Redesigning a minibinder against a DUF2007 domain-containing protein

The target was a DUF2007 domain-containing protein from Bacillota, possibly a single domain of a longer chain. Its binding site combined a helical surface with an extended strand that ran into a proline-rich loop.

Target sequence: MYYCENCHLICEGLVCPYCGKTPLRAPKDGDFCYLSTMVSPWGEAMQELLKDAGIRCLTRQARSVLYSVAFGQNHAELELFVPWEDLEQAASLQKSLLTSELVEEAPPDSPDEPS

Starting 75-residue minibinder: QPLRLLRAALLPLPGSGEYIYISIYRDPKSNRIITISFVFNDDGRRREYRWVYDEDRDRIYVRINGRWYRNVIIQ

Modelled complex:
Amino acid sequence: MYYCENCHLICEGLVCPYCGKTPLRAPKDGDFCYLSTMVSPWGEAMQELLKDAGIRCLTRQARSVLYSVAFGQNHAELELFVPWEDLEQAASLQKSLLTSELVEEAPPDSPDEPS
Amino acid sequence: QPLRLLRAALLPLPGSGEYIYISIYRDPKSNRIITISFVFNDDGRRREYRWVYDEDRDRIYVRINGRWYRNVIIQ
């Protein structure tokens, strides 16, 4: 694995696929690495999860946010970055953050519903 | 000892632009369940929210204005 200092990306090869920088170096502790881009409020929820795990997180607002806010809907995208040494754990935590729908169903022993 | 994460979820509320973020931990010292939650995109409307974590079934139930809902994982 290699690290692009310009893009903050972990790359599989010696050439950054986004900016063309070469040769890339190995990542090291303290390198902030791109984790993912998440729409609001998933990005903010992920920041809370990382904070609770003691993982530093830096964010960058995606360029598209500057144009989408004008239409009154929050479709903001956050780019999340974490230290190299925490990247594997952060990715695991992201997978544990579940997206759900709600369906009508009462819990089996609801305290609010006498039997 | 750090808290052990059991589950984290982001739940879109029916008929609203709001989301409930819920994270659920086991405290290894006390063996109790600790829930951390807050509402994103709060629209200022007064709604009563309650939630229950069923650890045996690994399910989150949310009560909204007298009706019970269960989360269903979509991915």
């Amino acid at each position: 694995m290699y690290y692009c200092e310009n893009c903050h990306l972990i790359c599989e090869g010696l050439v950054c696929p986004y900016c063309g920088k070469t040769p890339l170096r190995a990542p090291k502790d303290g390198d902030f690495c791109y984790l993912s881009t998440m729409v609001s409020p998933w990005g903010e929820a992920m920041q809370e999860l990382l904070k609770d795990a003691g993982i530093r997180c830096l964010t960058r607002q995606a360029r598209s946010v500057l144009y989408s806010v004008a239409f009154g809907q929050n479709h903001a995208e956050l780019e999340l970055f974490v230290p190299w040494e925490d990247l594997e754990q952060a990715a695991s935590l992201q997978k544990s953050l579940l997206t759900s729908e709600l369906v009508e169903e009462a819990p089996p022993d609801s305290p609010d519903e006498p039997s | 000892q750090p808290l052990r994460l059991l589950r984290a979820a982001l739940l879109p509320l029916p008929g609203s632009g709001e989301y409930i973020y819920i994270s659920i931990y086991r405290d290894p010292k006390s063996n109790r369940i600790i829930t951390i939650s807050f509402v994103f995109n709060d629209d200022g409307r007064r709604r009563e929210y309650r939630w229950v974590y069923d650890e045996d079934r690994d399910r989150i139930y949310v009560r909204i204005n007298g009706r019970w809902y269960r989360n269903v994982i979509i991915q």

The binder's first three strands lay across the target's helical surface, around Ala45, Leu49 and Asp52, while its sixth strand paired with the target's backbone from Glu101 to Glu105. All structures and outcomes here were computed, and none was tested by experiment. Each variant was built on the best design so far, called the working design, and compared with it.

1. A8V, P12L and Y61L together reduced predicted binding. The binder's Ala8 had rested against target Leu49, Pro12 had grazed Ser100 and Leu102, and Tyr61 had lain along target Glu105 to Pro108. The variant could not be placed reliably. Crowding at position 8 or the loss of a ring against the prolines might have been responsible.

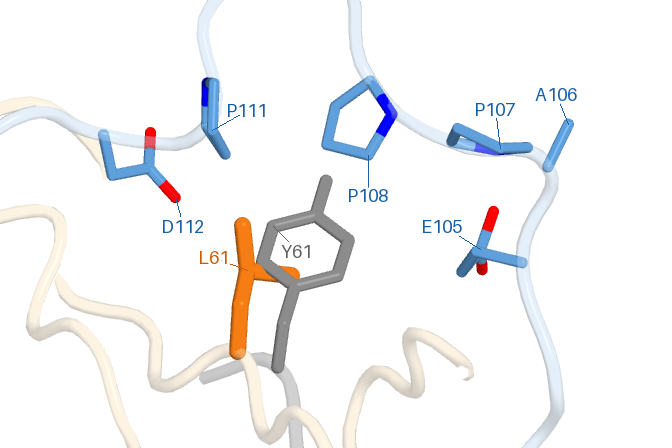
Y61L near target Glu105 to Pro108, with the old side chain in gray, the new one in orange and target residues in blue. In every panel, a dashed line is a polar contact in that particular model; some don't hold up in repeat predictions, and the text doesn't count them.

2. With A8D and R70L, predicted binding was reduced, and the binding geometry was uncertain. Aspartate put a charge where alanine had met the target's hydrophobic Leu49, and leucine could not replace the salt bridge from binder Arg70 to target Glu105. Either could have been costly.

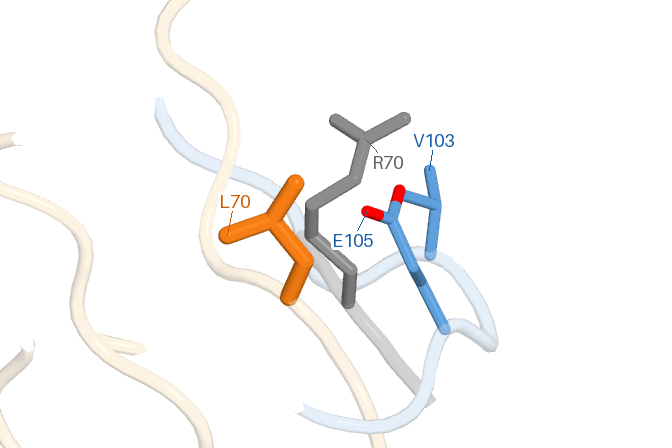
R70L beside target Val103 and Glu105.

3. Pairing L11T with R70Y reduced predicted binding and gave no dependable model. Threonine offered less hydrophobic surface than the leucine that had touched target Leu102. The salt bridge to target Glu105 was again forfeited, which hinted that it mattered, although Arg70 was never changed alone.

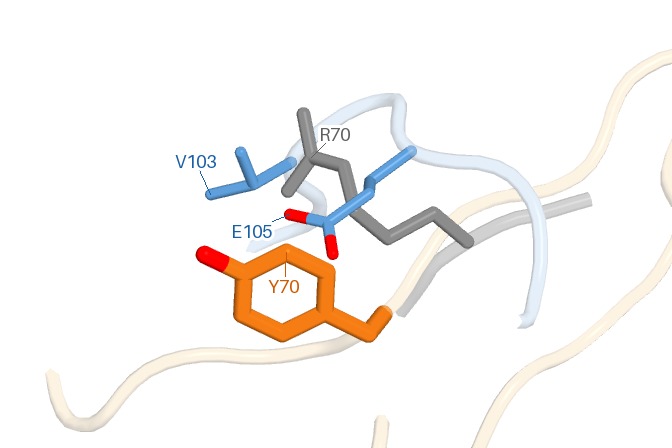
R70Y with target Val103 and Glu105.

4. P14G and Y69F reduced predicted binding, so the starting sequence remained the working design. The binder's Pro14 had brushed target Leu102, and Tyr69 had covered Leu102 to Glu104. Glycine may have loosened the loop, or the tyrosine hydroxyl may have been useful, but the complex was too uncertain to say.

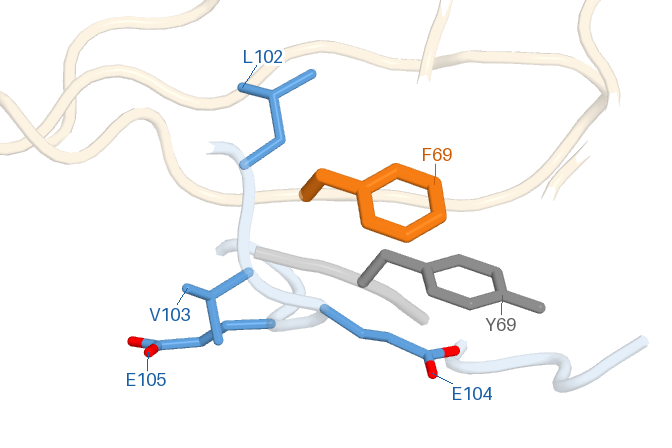
Y69F alongside target Leu102 to Glu105.

5. Y21L and I36R improved predicted binding, and both were carried forward. The binder's Tyr21 had touched target Ala45, Glu48 and Leu97, whereas the smaller leucine kept only Ala45. Ile36 had lacked a steady partner, but arginine formed a salt bridge with target Asp52. That charge pair was a plausible source of the gain, though leucine might also have fitted better.

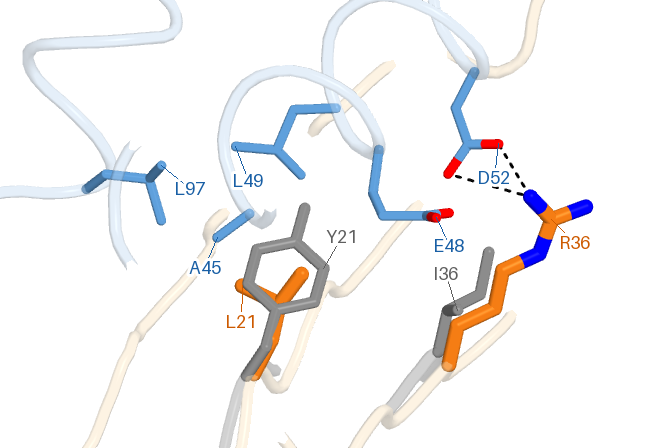
Y21L and I36R among target Ala45, Glu48, Leu49, Asp52 and Leu97.

6. After P12Y and V72S, predicted binding was reduced. Tyrosine only skimmed target Leu102, adding little in place of proline. Serine kept the backbone hydrogen bond to target Glu101 but lost valine's contact with Val103, suggesting that the strand pairing benefited from hydrophobic side-chain packing.

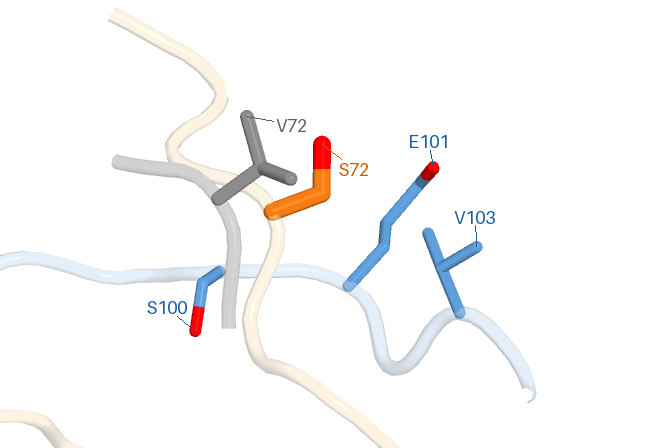
V72S near target Ser100, Glu101 and Val103.

7. R36P with R50L greatly reduced predicted binding, leaving no trustworthy placement. Proline removed the salt bridge to target Asp52 and, lacking an amide hydrogen, probably disturbed the binder's third strand. Binder Arg50 had made no lasting target contact, though an effect on the fold remained possible.

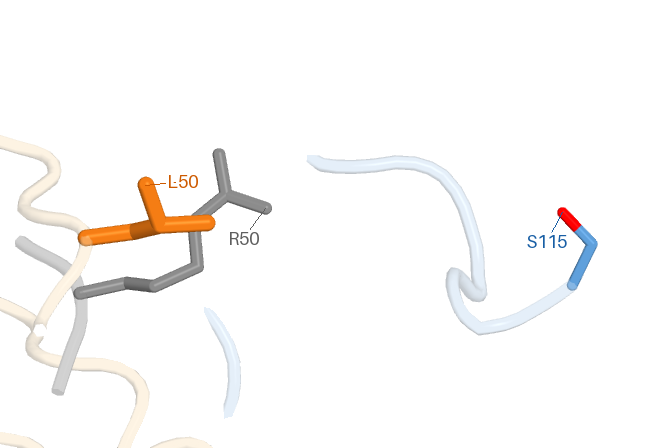
R50L shown with target Ser115.

8. L11I, N41S and D54Q left predicted binding essentially unchanged and were not kept. Isoleucine met target Leu102 as leucine had, and the other two positions had only glancing contacts to lose. Elsewhere, binder Leu5 gained target Leu49 while Tyr61 lost Pro108, and binder Arg46 paired with target Glu48 but approached the like-charged Lys51. These shifts may have offset one another.

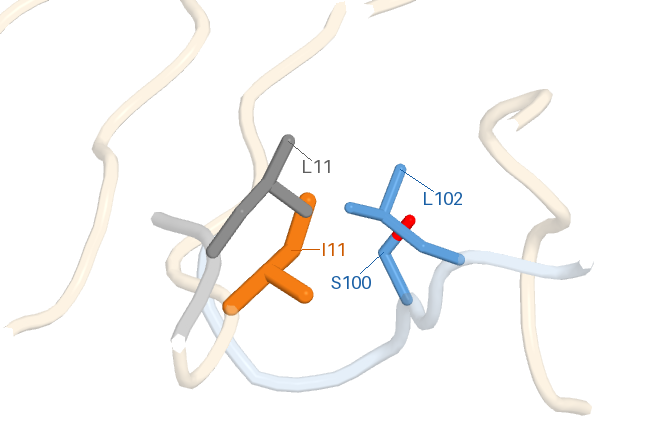
L11I next to target Ser100 and Leu102.

9. Combining L5N, A8G and L10R sharply reduced predicted binding, and no convincing complex emerged. The binder's Leu5 had contacted target Leu93, Ala8 had met Leu49, and Leu10 had nestled against Pro41, Trp42 and Ala45. All three changes took away nonpolar packing, and arginine probably suited that hydrophobic patch poorly.

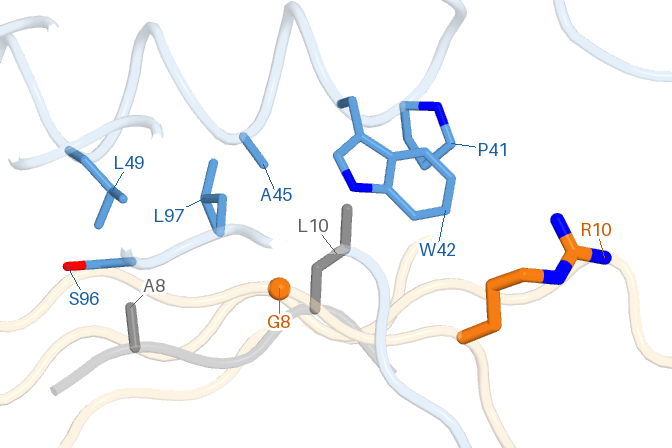
L10R and A8G, overlaid on the earlier design's pose, with target Pro41, Trp42, Ala45, Leu49, Ser96 and Leu97.

10. The single change L21K greatly reduced predicted binding. Leucine had sat against target Ala45, so lysine would probably have had to bury its charge against a nonpolar part of the helix. The variant's own contacts could not be established.

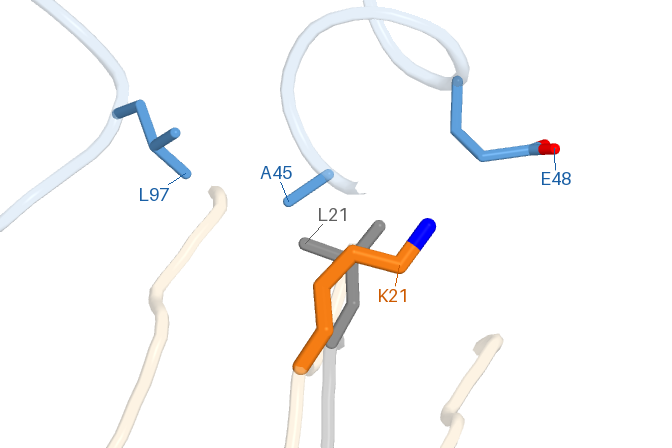
L21K facing target Ala45, Glu48 and Leu97.

11. With L21W and I74H, predicted binding was strongly reduced and the binder's position became unclear. Tryptophan may have been too bulky beside target Ala45, even though tyrosine had been accommodated there. Binder Ile74 had made a backbone hydrogen bond to target Thr99 and leaned on Glu101, so histidine could also have contributed.

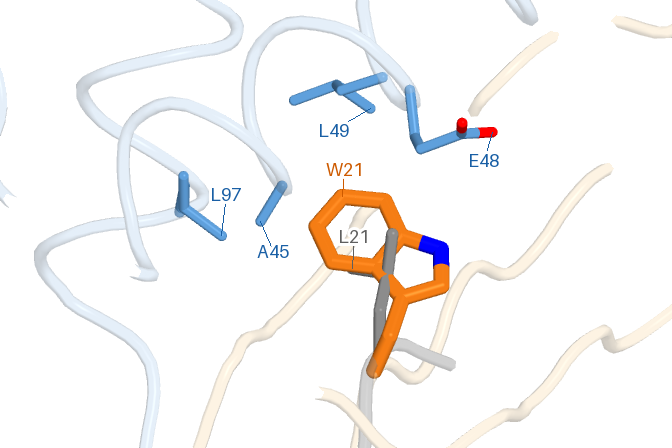
L21W among target Ala45, Glu48, Leu49 and Leu97.

12. A9H alone greatly improved predicted binding and entered the working design. Alanine had made no consistent contact, whereas histidine lay against target Leu98 and hydrogen-bonded to Ser100. Nearby, binder Leu5 picked up target Leu49, Arg7 reached Leu98, and Ala8 gained a backbone hydrogen bond to Ser96. A ring able both to pack and to hydrogen-bond apparently helped seat the binder's whole first strand.

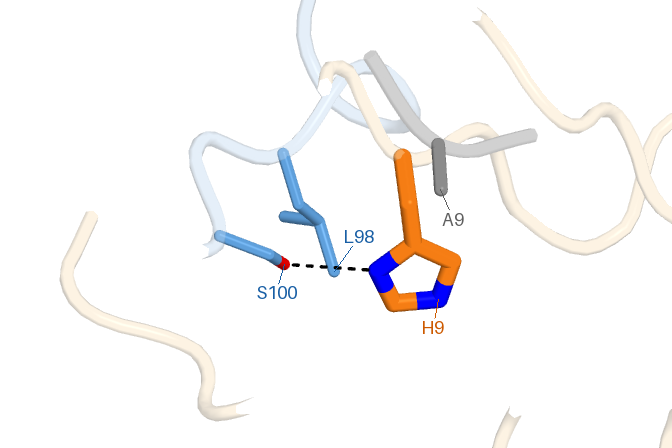
A9H beside target Leu98 and Ser100.

13. A8L and Y61R reduced predicted binding severely, with no reliable arrangement of the chains. The binder's Ala8 had fitted against target Leu49 and Leu97 while its backbone bonded to Ser96 and Leu98, so leucine may have wedged the strands apart. Arginine also removed the aromatic face that had covered target Ala106 to Pro108. The two effects could not be separated.

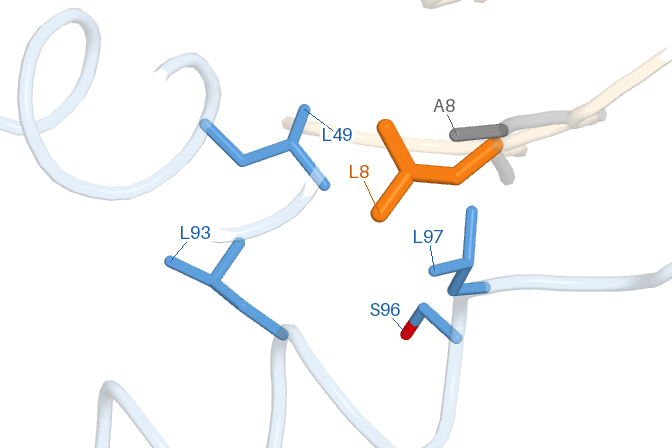
A8L with target Leu49, Leu93, Ser96 and Leu97.

14. Under F40L, predicted binding was about unchanged, and phenylalanine stayed. Leucine preserved the contacts with target Pro41, Glu44 and Ala45 but lost Glu48, while binder Ile74 gained target Ser100. Position 40 evidently did not require an aromatic ring.

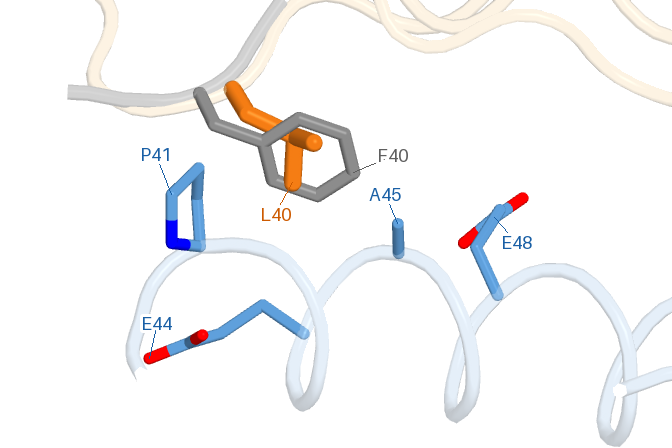
F40L near target Pro41, Glu44, Ala45 and Glu48.

15. N41Y plus Q75F made no appreciable difference to predicted binding, and neither was retained. Unlike asparagine, tyrosine engaged target Ser40 and Pro41, with a hydrogen bond to the serine. Phenylalanine kept glutamine's backbone bond to target Thr99, and binder Ile74 again reached Ser100. The contacts did not explain why these additions brought no benefit.

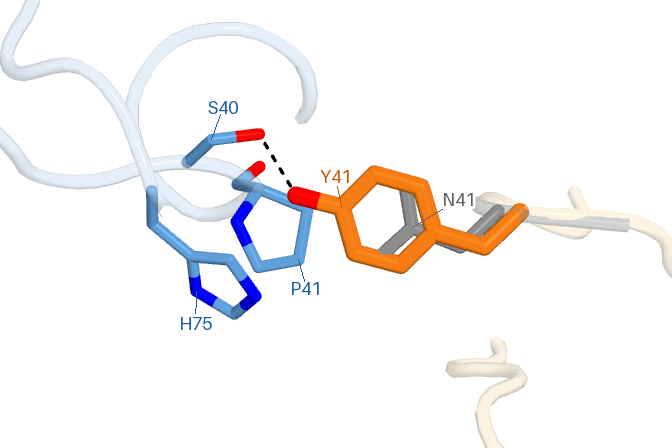
N41Y with target Ser40, Pro41 and His75.

16. L11A, V52L and N71A improved predicted binding and were adopted. Ala11 kept leucine's contacts with target Ser100 and Leu102 and added Glu101. Leu52 reached target Pro107, which the shorter valine had not steadily touched, and position 71 remained marginal. The binder's His9 shifted its packing from target Leu98 to Ser100, which Ile74 also contacted. Smaller side chains may have let the target strand settle closer while leucine supported the loop, but no change was isolated.

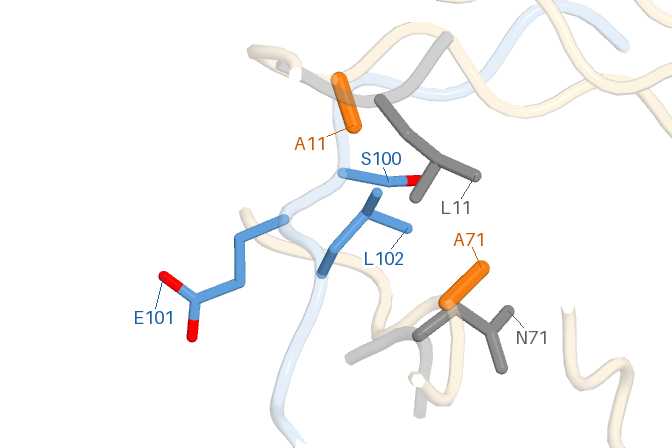
L11A and N71A along target Ser100, Glu101 and Leu102.

The best design overall was variant 16, carrying A9H, L11A, Y21L, I36R, V52L and N71A. Its predicted binding was greatly improved over the start, and its interface was modelled with confidence.

Final sequence: QPLRLLRAHLAPLPGSGEYILISIYRDPKSNRIITRSFVFNDDGRRREYRWLYDEDRDRIYVRINGRWYRAVIIQ

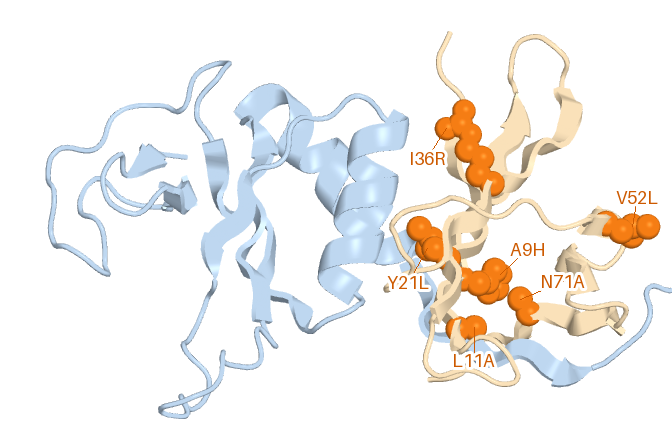
The final complex, with the target in pale blue, the binder in pale orange and side chains that differ from the start as orange spheres.

The predictions favored a binder that held the target's extended segment through backbone pairing: binder Ala8 and Leu10 with target Ser96 to Ser100, and binder Trp68, Arg70, Val72 and Ile74 with target Thr99 to Glu105. Histidine at binder position 9, hydrogen-bonded to target Ser100, was the clearest single gain. Against the helical surface, they favored nonpolar binder residues of modest size, with alanine at 8 and leucine at 5, 10 and 21, while either phenylalanine or leucine served at 40.

Around that core, on evidence from combined changes, they favored arginines at binder positions 36 and 70 opposite target Asp52 and Glu105, alanines at 11 and 71, and Leu52 and Tyr61 against the target's proline-rich loop. The clearest thing to avoid was lysine at binder position 21. Less directly, the predictions argued against tryptophan there, bulk or charge at 8, charge at 10, proline at 36 and a small polar residue at 72.